Editing a minibinder against ribosomal-protein-alanine N-acetyltransferase

Our target is ribosomal-protein-alanine N-acetyltransferase from Propionibacteriales: MVVLRPARLDDLAALRALETACFGRDAWSESALRDELAAVPGTRFVVVAVDRGQDEEVVGYASLFAVAETADVQRIAVRPDWRRRGVGRRLLRALLDEADLRGCREALLEVRADNAAAIAMYERAGFEAIARRPGYYRGEADALVLRLAPLHGSSG

We start from this 63-residue minibinder: MERREREREEFERDGREFERDLEDFAEALEDFKENGGDPEGLSFLKYILYKIFILFERFLRRQ

Modelled complex:
């Protein structure tokens, strides 16, 4: 029973916890997360996935940067014990729908080249690799640069 | 004290990302010229410039 909703500033603690659980030492700082939330709705769109259980726990989130014709998928994070339940795909769809609503014609992202599950999710959504950035993640892993264009589904 | 340390870490991370983007842009530009201006090379150059723009936008928001 997962519902998506816009992130709010009082989600900050939950977002910090997700970042730590998902990214460890590559986690965004609290200050960076606060800046992202403060930039909504201007250049940002941030969405959370919430379990409609007793405490309405935040189990994932995603962040989009959108300016002019281009959107960048900044982050998609799903709590490890909630993976493989379609939460990531729902978060991605929410970002792409918002990018389309804002008039973007393309979306871009970077993903670890060894993250087969994420790559498969992006490819299913229609993303294609356009580049590889060697050693992008602390020299430990390459990044694949993926692009979706035109944005899928909507003429508006 | 702790907030100042976190602000320093964020500045250093942004600086490393910016330097990496500049290096990757320079390499991609050379590859683009060597490959006769291929469409995939152009797409990557545009992507890197967009990433640099994102860092610049973050900087302006901090002002």

Every structure and outcome here comes from computation, and none has been measured in the lab.

1. We begin with Y47F, in the binder's second helix. Tyr47 lies against the target's Leu108, Glu110, Arg133 and Val145, hydrogen bonding to Glu110 and Arg133. Removing its hydroxyl is predicted to stabilize the complex, and this mutant becomes the running best. The binder shifts: Phe47 sits among the target's Asp72, Leu108, Leu109, Glu110 and Val145, and binder Ser43 gains hydrogen bonds to target Glu106 and Arg147. A few contacts elsewhere go, but the shorter side chain probably lets the helix settle more favorably.

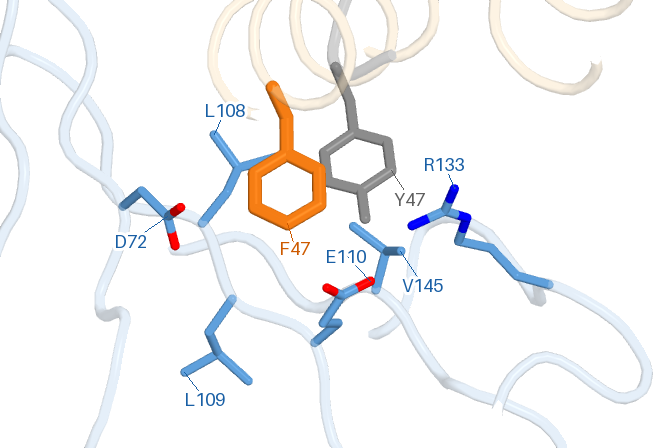
Y47F, with the old side chain in gray, the new one in orange, and target residues including Leu108, Glu110 and Arg133 in blue. Here and below, any dashes link polar atoms that lie close in one sampled model; the description keeps to bonds found in a majority of the models.

2. One turn along that helix, K51N replaces a lysine that forms a salt bridge with the target's Glu110. The mutant ranks lower, so the lysine stays. Asn51 only grazes the target's Asp72, Gln74 and Arg133. A short, neutral amide seems to lack the reach and charge that this acidic patch favors.

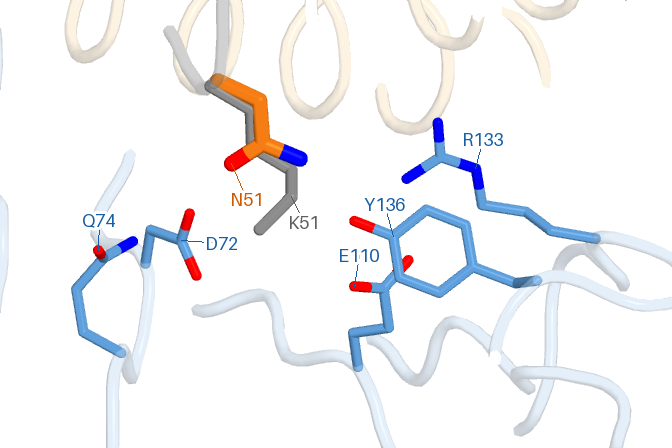
K51N near the target's Asp72, Gln74, Glu110 and Arg133.

3. Next door is Y50M, where the tyrosine rests against the target's Phe65, Val67 and Thr70. The modelled interface improves, and we carry Met50 forward. The methionine still contacts Phe65 and Thr70. A flexible, nonpolar chain may fit this surface more comfortably than a rigid ring, though the contacts alone do not explain the gain.

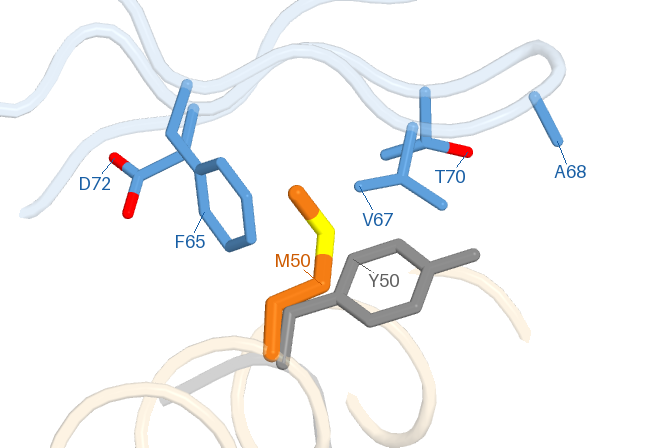
Y50M beside the target's Phe65, Val67 and Thr70.

4. Now take two edits in the first helix, E10A and D21W. Binder Glu10 touches target Ser29, and binder Asp21 forms a salt bridge with target Arg133. The ranking hardly moves, and neither edit is kept. Ala10 scarcely reaches Ser29, Trp21 leans on the target's Glu110 and Arg133, and binder Lys51 loses its salt bridge. New packing may be offsetting the lost charge pairs.

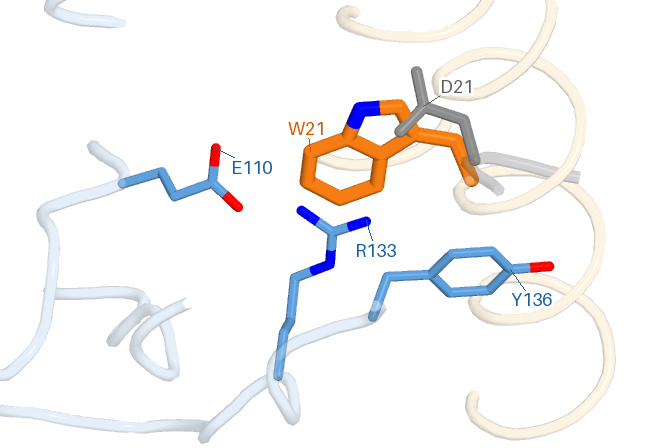
D21W with the target's Glu110, Arg133 and Tyr136.

5. Toward the end of the second helix, we pair I54V with R61N. Ile54 contacts the target's Phe65, while Arg61 only brushes the target's Asp35. The result is a predicted gain, and both edits enter the running best. Val54 preserves the Phe65 contact, and Asn61 settles against Asp35 with a hydrogen bond. That bond is a plausible contributor, but we cannot divide the credit between edits that arrive together.

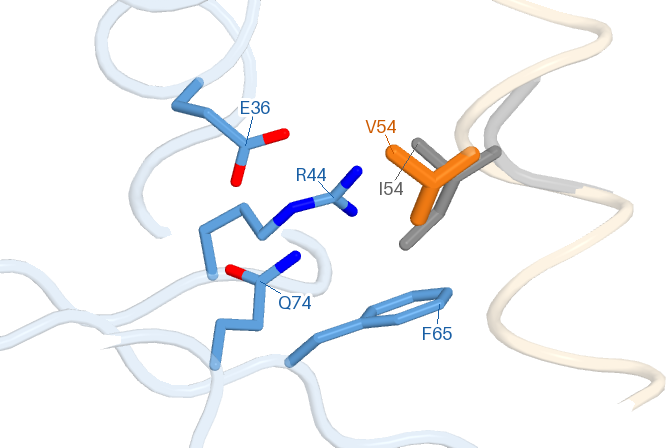
I54V among the target's Glu36, Arg44, Phe65 and Gln74.

6. Consider S43Q, early in the second helix, where the serine hydrogen bonds to the target's Glu106 and Arg147. This mutant underperforms in silico by a wide margin and is dropped. Gln43 holds on to Arg147 but loses Glu106, and binder Glu40 comes away from target Ile130. The likely lesson is that a small hydroxyl can sit between both partners, whereas a longer amide disturbs the local fit.

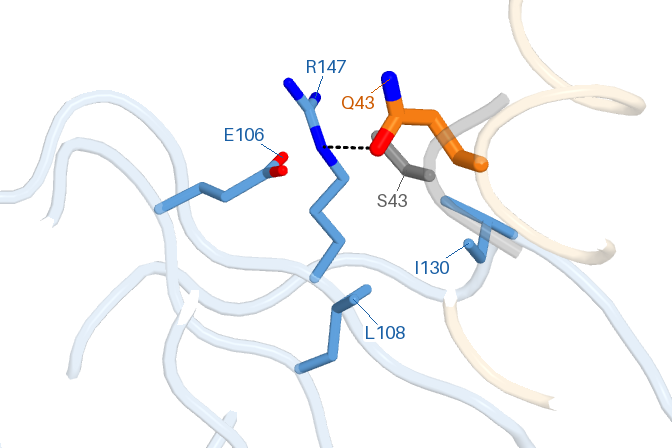
S43Q with the target's Glu106, Leu108, Ile130 and Arg147.

7. A turn earlier, E40L changes the glutamate that lies against the target's Ile130. The predicted effect is neutral, so Glu40 remains. Leu40 touches both Ile130 and the target's Arg147. Apparently either side chain supplies enough carbon surface here, and making it more hydrophobic adds little.

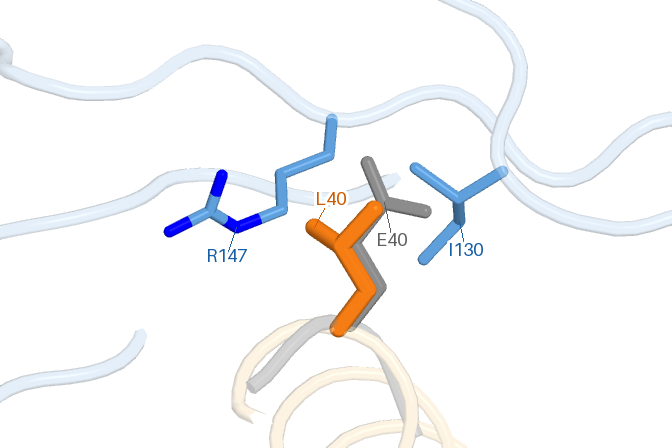
E40L next to the target's Ile130 and Arg147.

8. With F47E we return to the ring held among the target's Asp72, Leu108, Leu109, Glu110 and Val145. The edit is predicted to destabilize the complex severely, and we keep Phe47. The binder can no longer be placed reliably, so we have no new contacts to read. Presumably a carboxylate is repelled by Asp72 and Glu110, while also giving up the ring's packing.

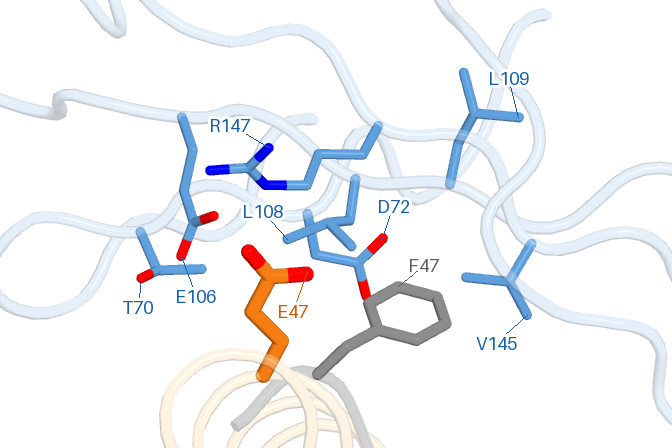
F47E laid onto the earlier design's pose, with target residues including Asp72, Leu108, Leu109 and Val145.

9. This mutant combines R13I with F47H. Arg13, in the first helix, hydrogen bonds to the target's backbone at Arg25 and Ala27 and lies near the like charge of target Arg138; Phe47 fills the site we just saw. The pair ranks about level with the running best and is set aside. Ile13 has no lasting contact, while His47 retains most of the ring's packing and hydrogen bonds to the target's Asp72 and Glu110. A polar ring thus looks acceptable, although one edit could be masking the other.

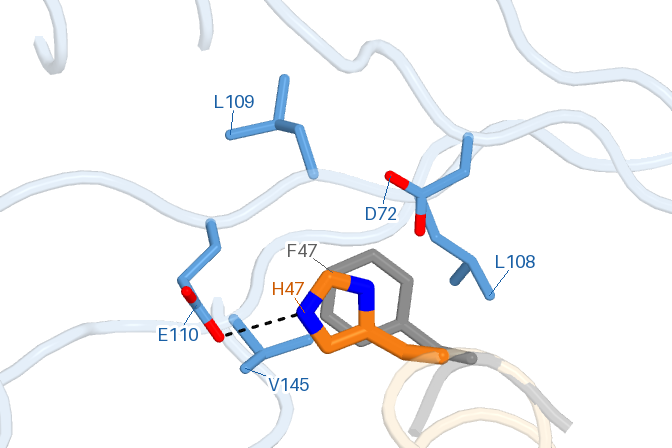
F47H among the target's Asp72, Leu108, Leu109, Glu110 and Val145.

10. What about K51R, at the lysine paired with the target's Glu110? The modelled interface neither improves nor deteriorates, and Lys51 stays. Arg51 forms salt bridges with the target's Asp72 as well as Glu110. Taken with the asparagine mutant, this suggests that a long, positive side chain is what counts, with little to gain from an extra partner.

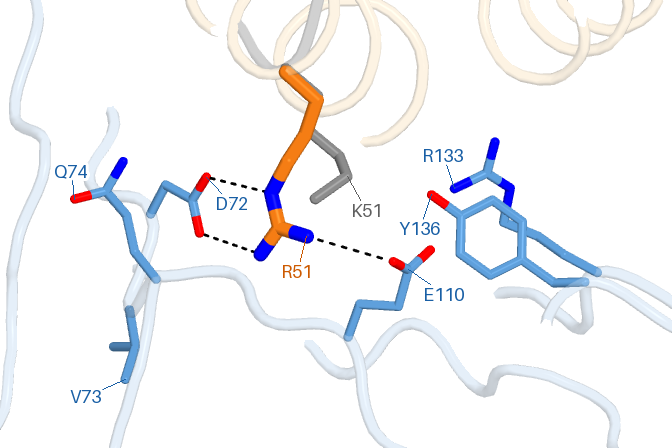
K51R near the target's Asp72, Gln74, Glu110 and Arg133.

11. Next come D21N and R62L. Asp21 has its salt bridge to the target's Arg133, and Arg62, in the binder's tail, has no consistent partner. We see no real predicted change and keep neither. Asn21 hydrogen bonds to Arg133, and Leu62 just skims the target's Ser31. A neutral hydrogen bond may be an adequate substitute for this charge pair.

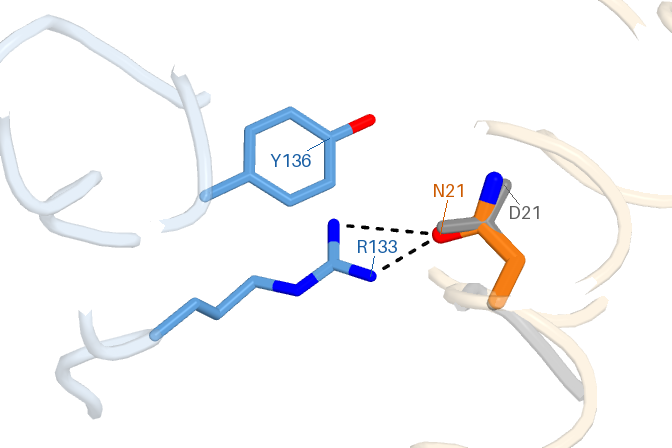
D21N beside the target's Arg133 and Tyr136.

12. Here we edit both helices, with R16K and I48Y. Binder Arg16 sits near the positive charge of target Arg138, and binder Ile48 rests on target Arg133. The predicted loss is large, and both edits are discarded. Lys16 finds no stable contact, Tyr48 makes only glancing contact with the target's Glu110, Arg133 and Tyr136, and binder Asp21 loses its salt bridge. The bulky ring may disrupt the arrangement around Arg133, but this mutant does not isolate it.

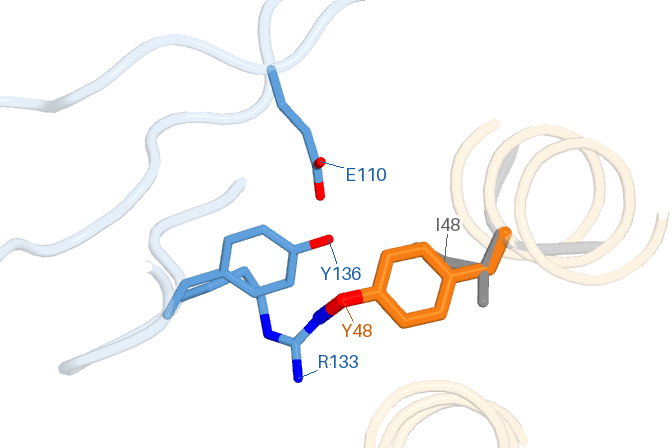
I48Y with the target's Glu110, Arg133 and Tyr136.

13. D31E lengthens an acidic side chain in the first helix that makes no regular contact with the target. The mutant performs much the same in silico, leaving the running best unchanged. Glu31 does not engage the target either, as we might expect of a conservative edit outside the interface.

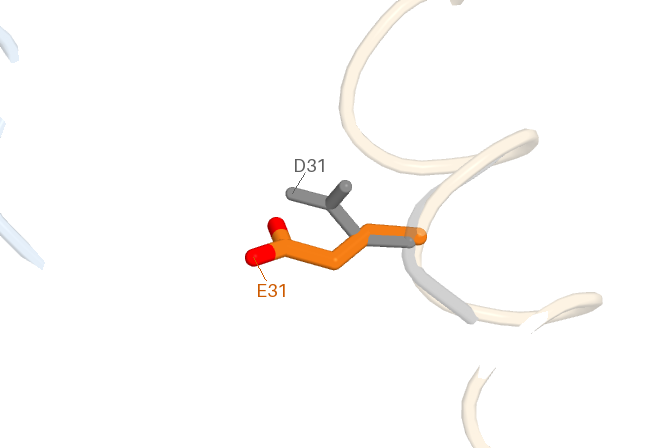
D31E, with no target residue close enough to be drawn.

14. Now we combine R20N and S43A. Arg20, in the first helix, hydrogen bonds to the backbone of target Pro134 and lies against target Tyr136, close to the like charge of target Arg133. Ser43 bridges the target's Glu106 and Arg147. The modelled interface deteriorates, so both original residues stay. Asn20 hardly meets Arg133, and Ala43 touches Arg147 without the serine's hydrogen bonds. Both sites give up polar contacts, and either could account for the loss.

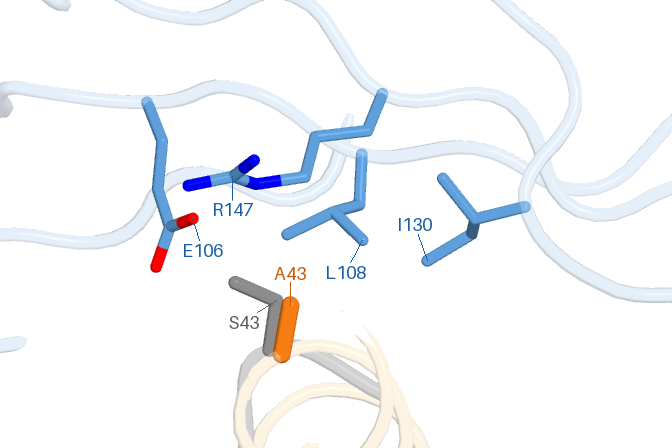
S43A with the target's Glu106, Leu108, Ile130 and Arg147.

15. E17D shortens a glutamate in the first helix that has only marginal contact with the target's Tyr136. The ranking holds steady, and the edit is not carried forward. Asp17 has no persistent partner, which suggests that the original contact contributes little.

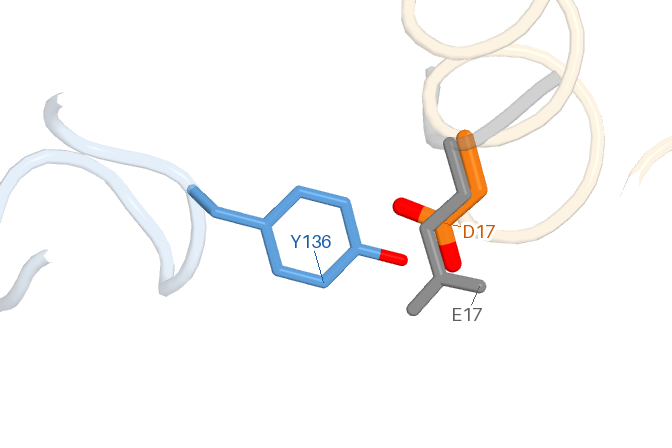
E17D near the target's Tyr136.

16. Take R20Q together with V54A. Arg20 reaches the target's Pro134 backbone and Tyr136, while Val54 meets the target's Phe65. This mutant underperforms in silico and is set aside. Gln20 still lies against Tyr136 but loses the backbone hydrogen bond; Ala54 still touches Phe65, but binder Asn61 parts from target Asp35. The missing bonds or the smaller nonpolar side chain could be responsible.

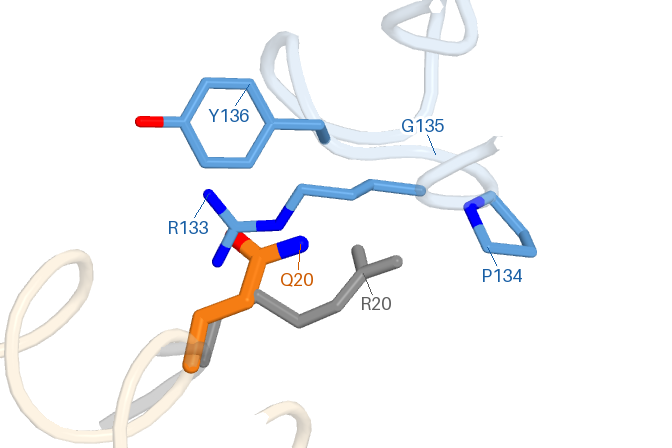
R20Q alongside the target's Arg133, Pro134, Gly135 and Tyr136.

17. R16E and F47K both alter charge. Arg16 is near the target's Arg138, and Phe47 is among the target's Asp72, Leu108, Leu109, Glu110 and Val145. The prediction is roughly a tie, so the running best stands. Glu16 has no settled contact, while Lys47 touches all the ring's former neighbors and forms a salt bridge with Asp72. Its carbon chain probably stands in for the ring as its charge complements the site, though the partner edit could conceal a cost.

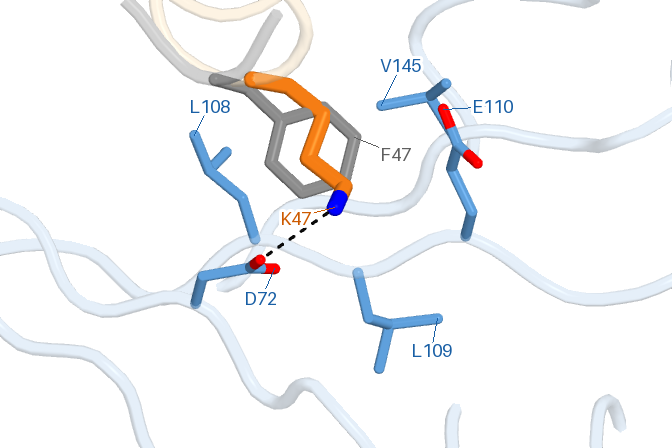
F47K among the target's Asp72, Leu108, Leu109, Glu110 and Val145.

18. F44L and F53G remove two rings from the second helix. Phe44 contacts the target's Ala131, Arg133 and Val145, and Phe53 contacts the target's Phe65. There is no clear predicted gain or loss, and neither edit is adopted. Leu44 keeps Ala131 and Val145, while Gly53 loses touch with the target. Neither ring appears essential, perhaps because leucine covers much of the same surface and binder Met50 and Val54 still meet Phe65.

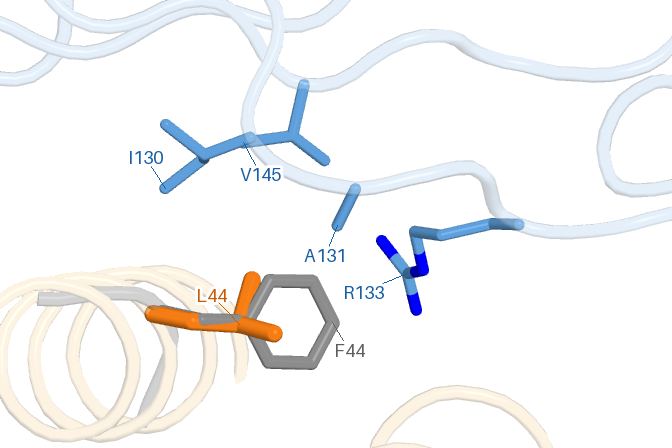
F44L beside the target's Ile130, Ala131, Arg133 and Val145.

The best design overall carries Y47F, Y50M, I54V and R61N, ranks far higher than the start, and has a confidently predicted interface: MERREREREEFERDGREFERDLEDFAEALEDFKENGGDPEGLSFLKFILMKIFVLFERFLNRQ

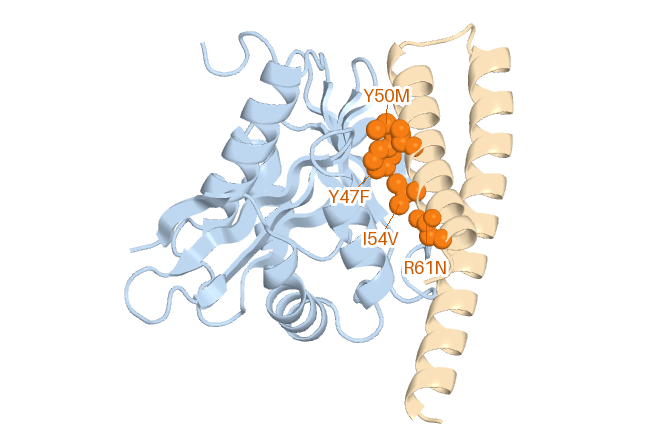
The whole final complex, with the target in pale blue, the binder in pale orange, and the side chains that differ from the start as orange spheres.

So what does this target want from a binder? The predictions favor a second helix seated around position 47, where the target's nonpolar Leu108, Leu109 and Val145 meet its acidic Asp72 and Glu110. Phenylalanine outperforms tyrosine there, and histidine and lysine appear tolerated in paired edits. Nearby, they favor a small hydrogen-bonding serine at binder position 43, between target Glu106 and Arg147, and lysine or arginine at position 51 to reach target Glu110.

Against the target's Phe65, the preference is for medium-sized nonpolar side chains: methionine at binder position 50 and valine at 54, the latter supported only together with Asn61, which bonds to target Asp35. On the first helix, Arg20 looks worth keeping for its hold on the target's Pro134 and Tyr136, although it is never edited alone. Binder positions 17, 21, 31, 40, 44 and 53 seem more forgiving of the replacements tried.

Above all, the predictions argue against glutamate at binder position 47 and glutamine at 43. They also disfavor a short, neutral side chain at 51 and, with less certainty about the cause, a bulky ring at 48 beside the target's Arg133.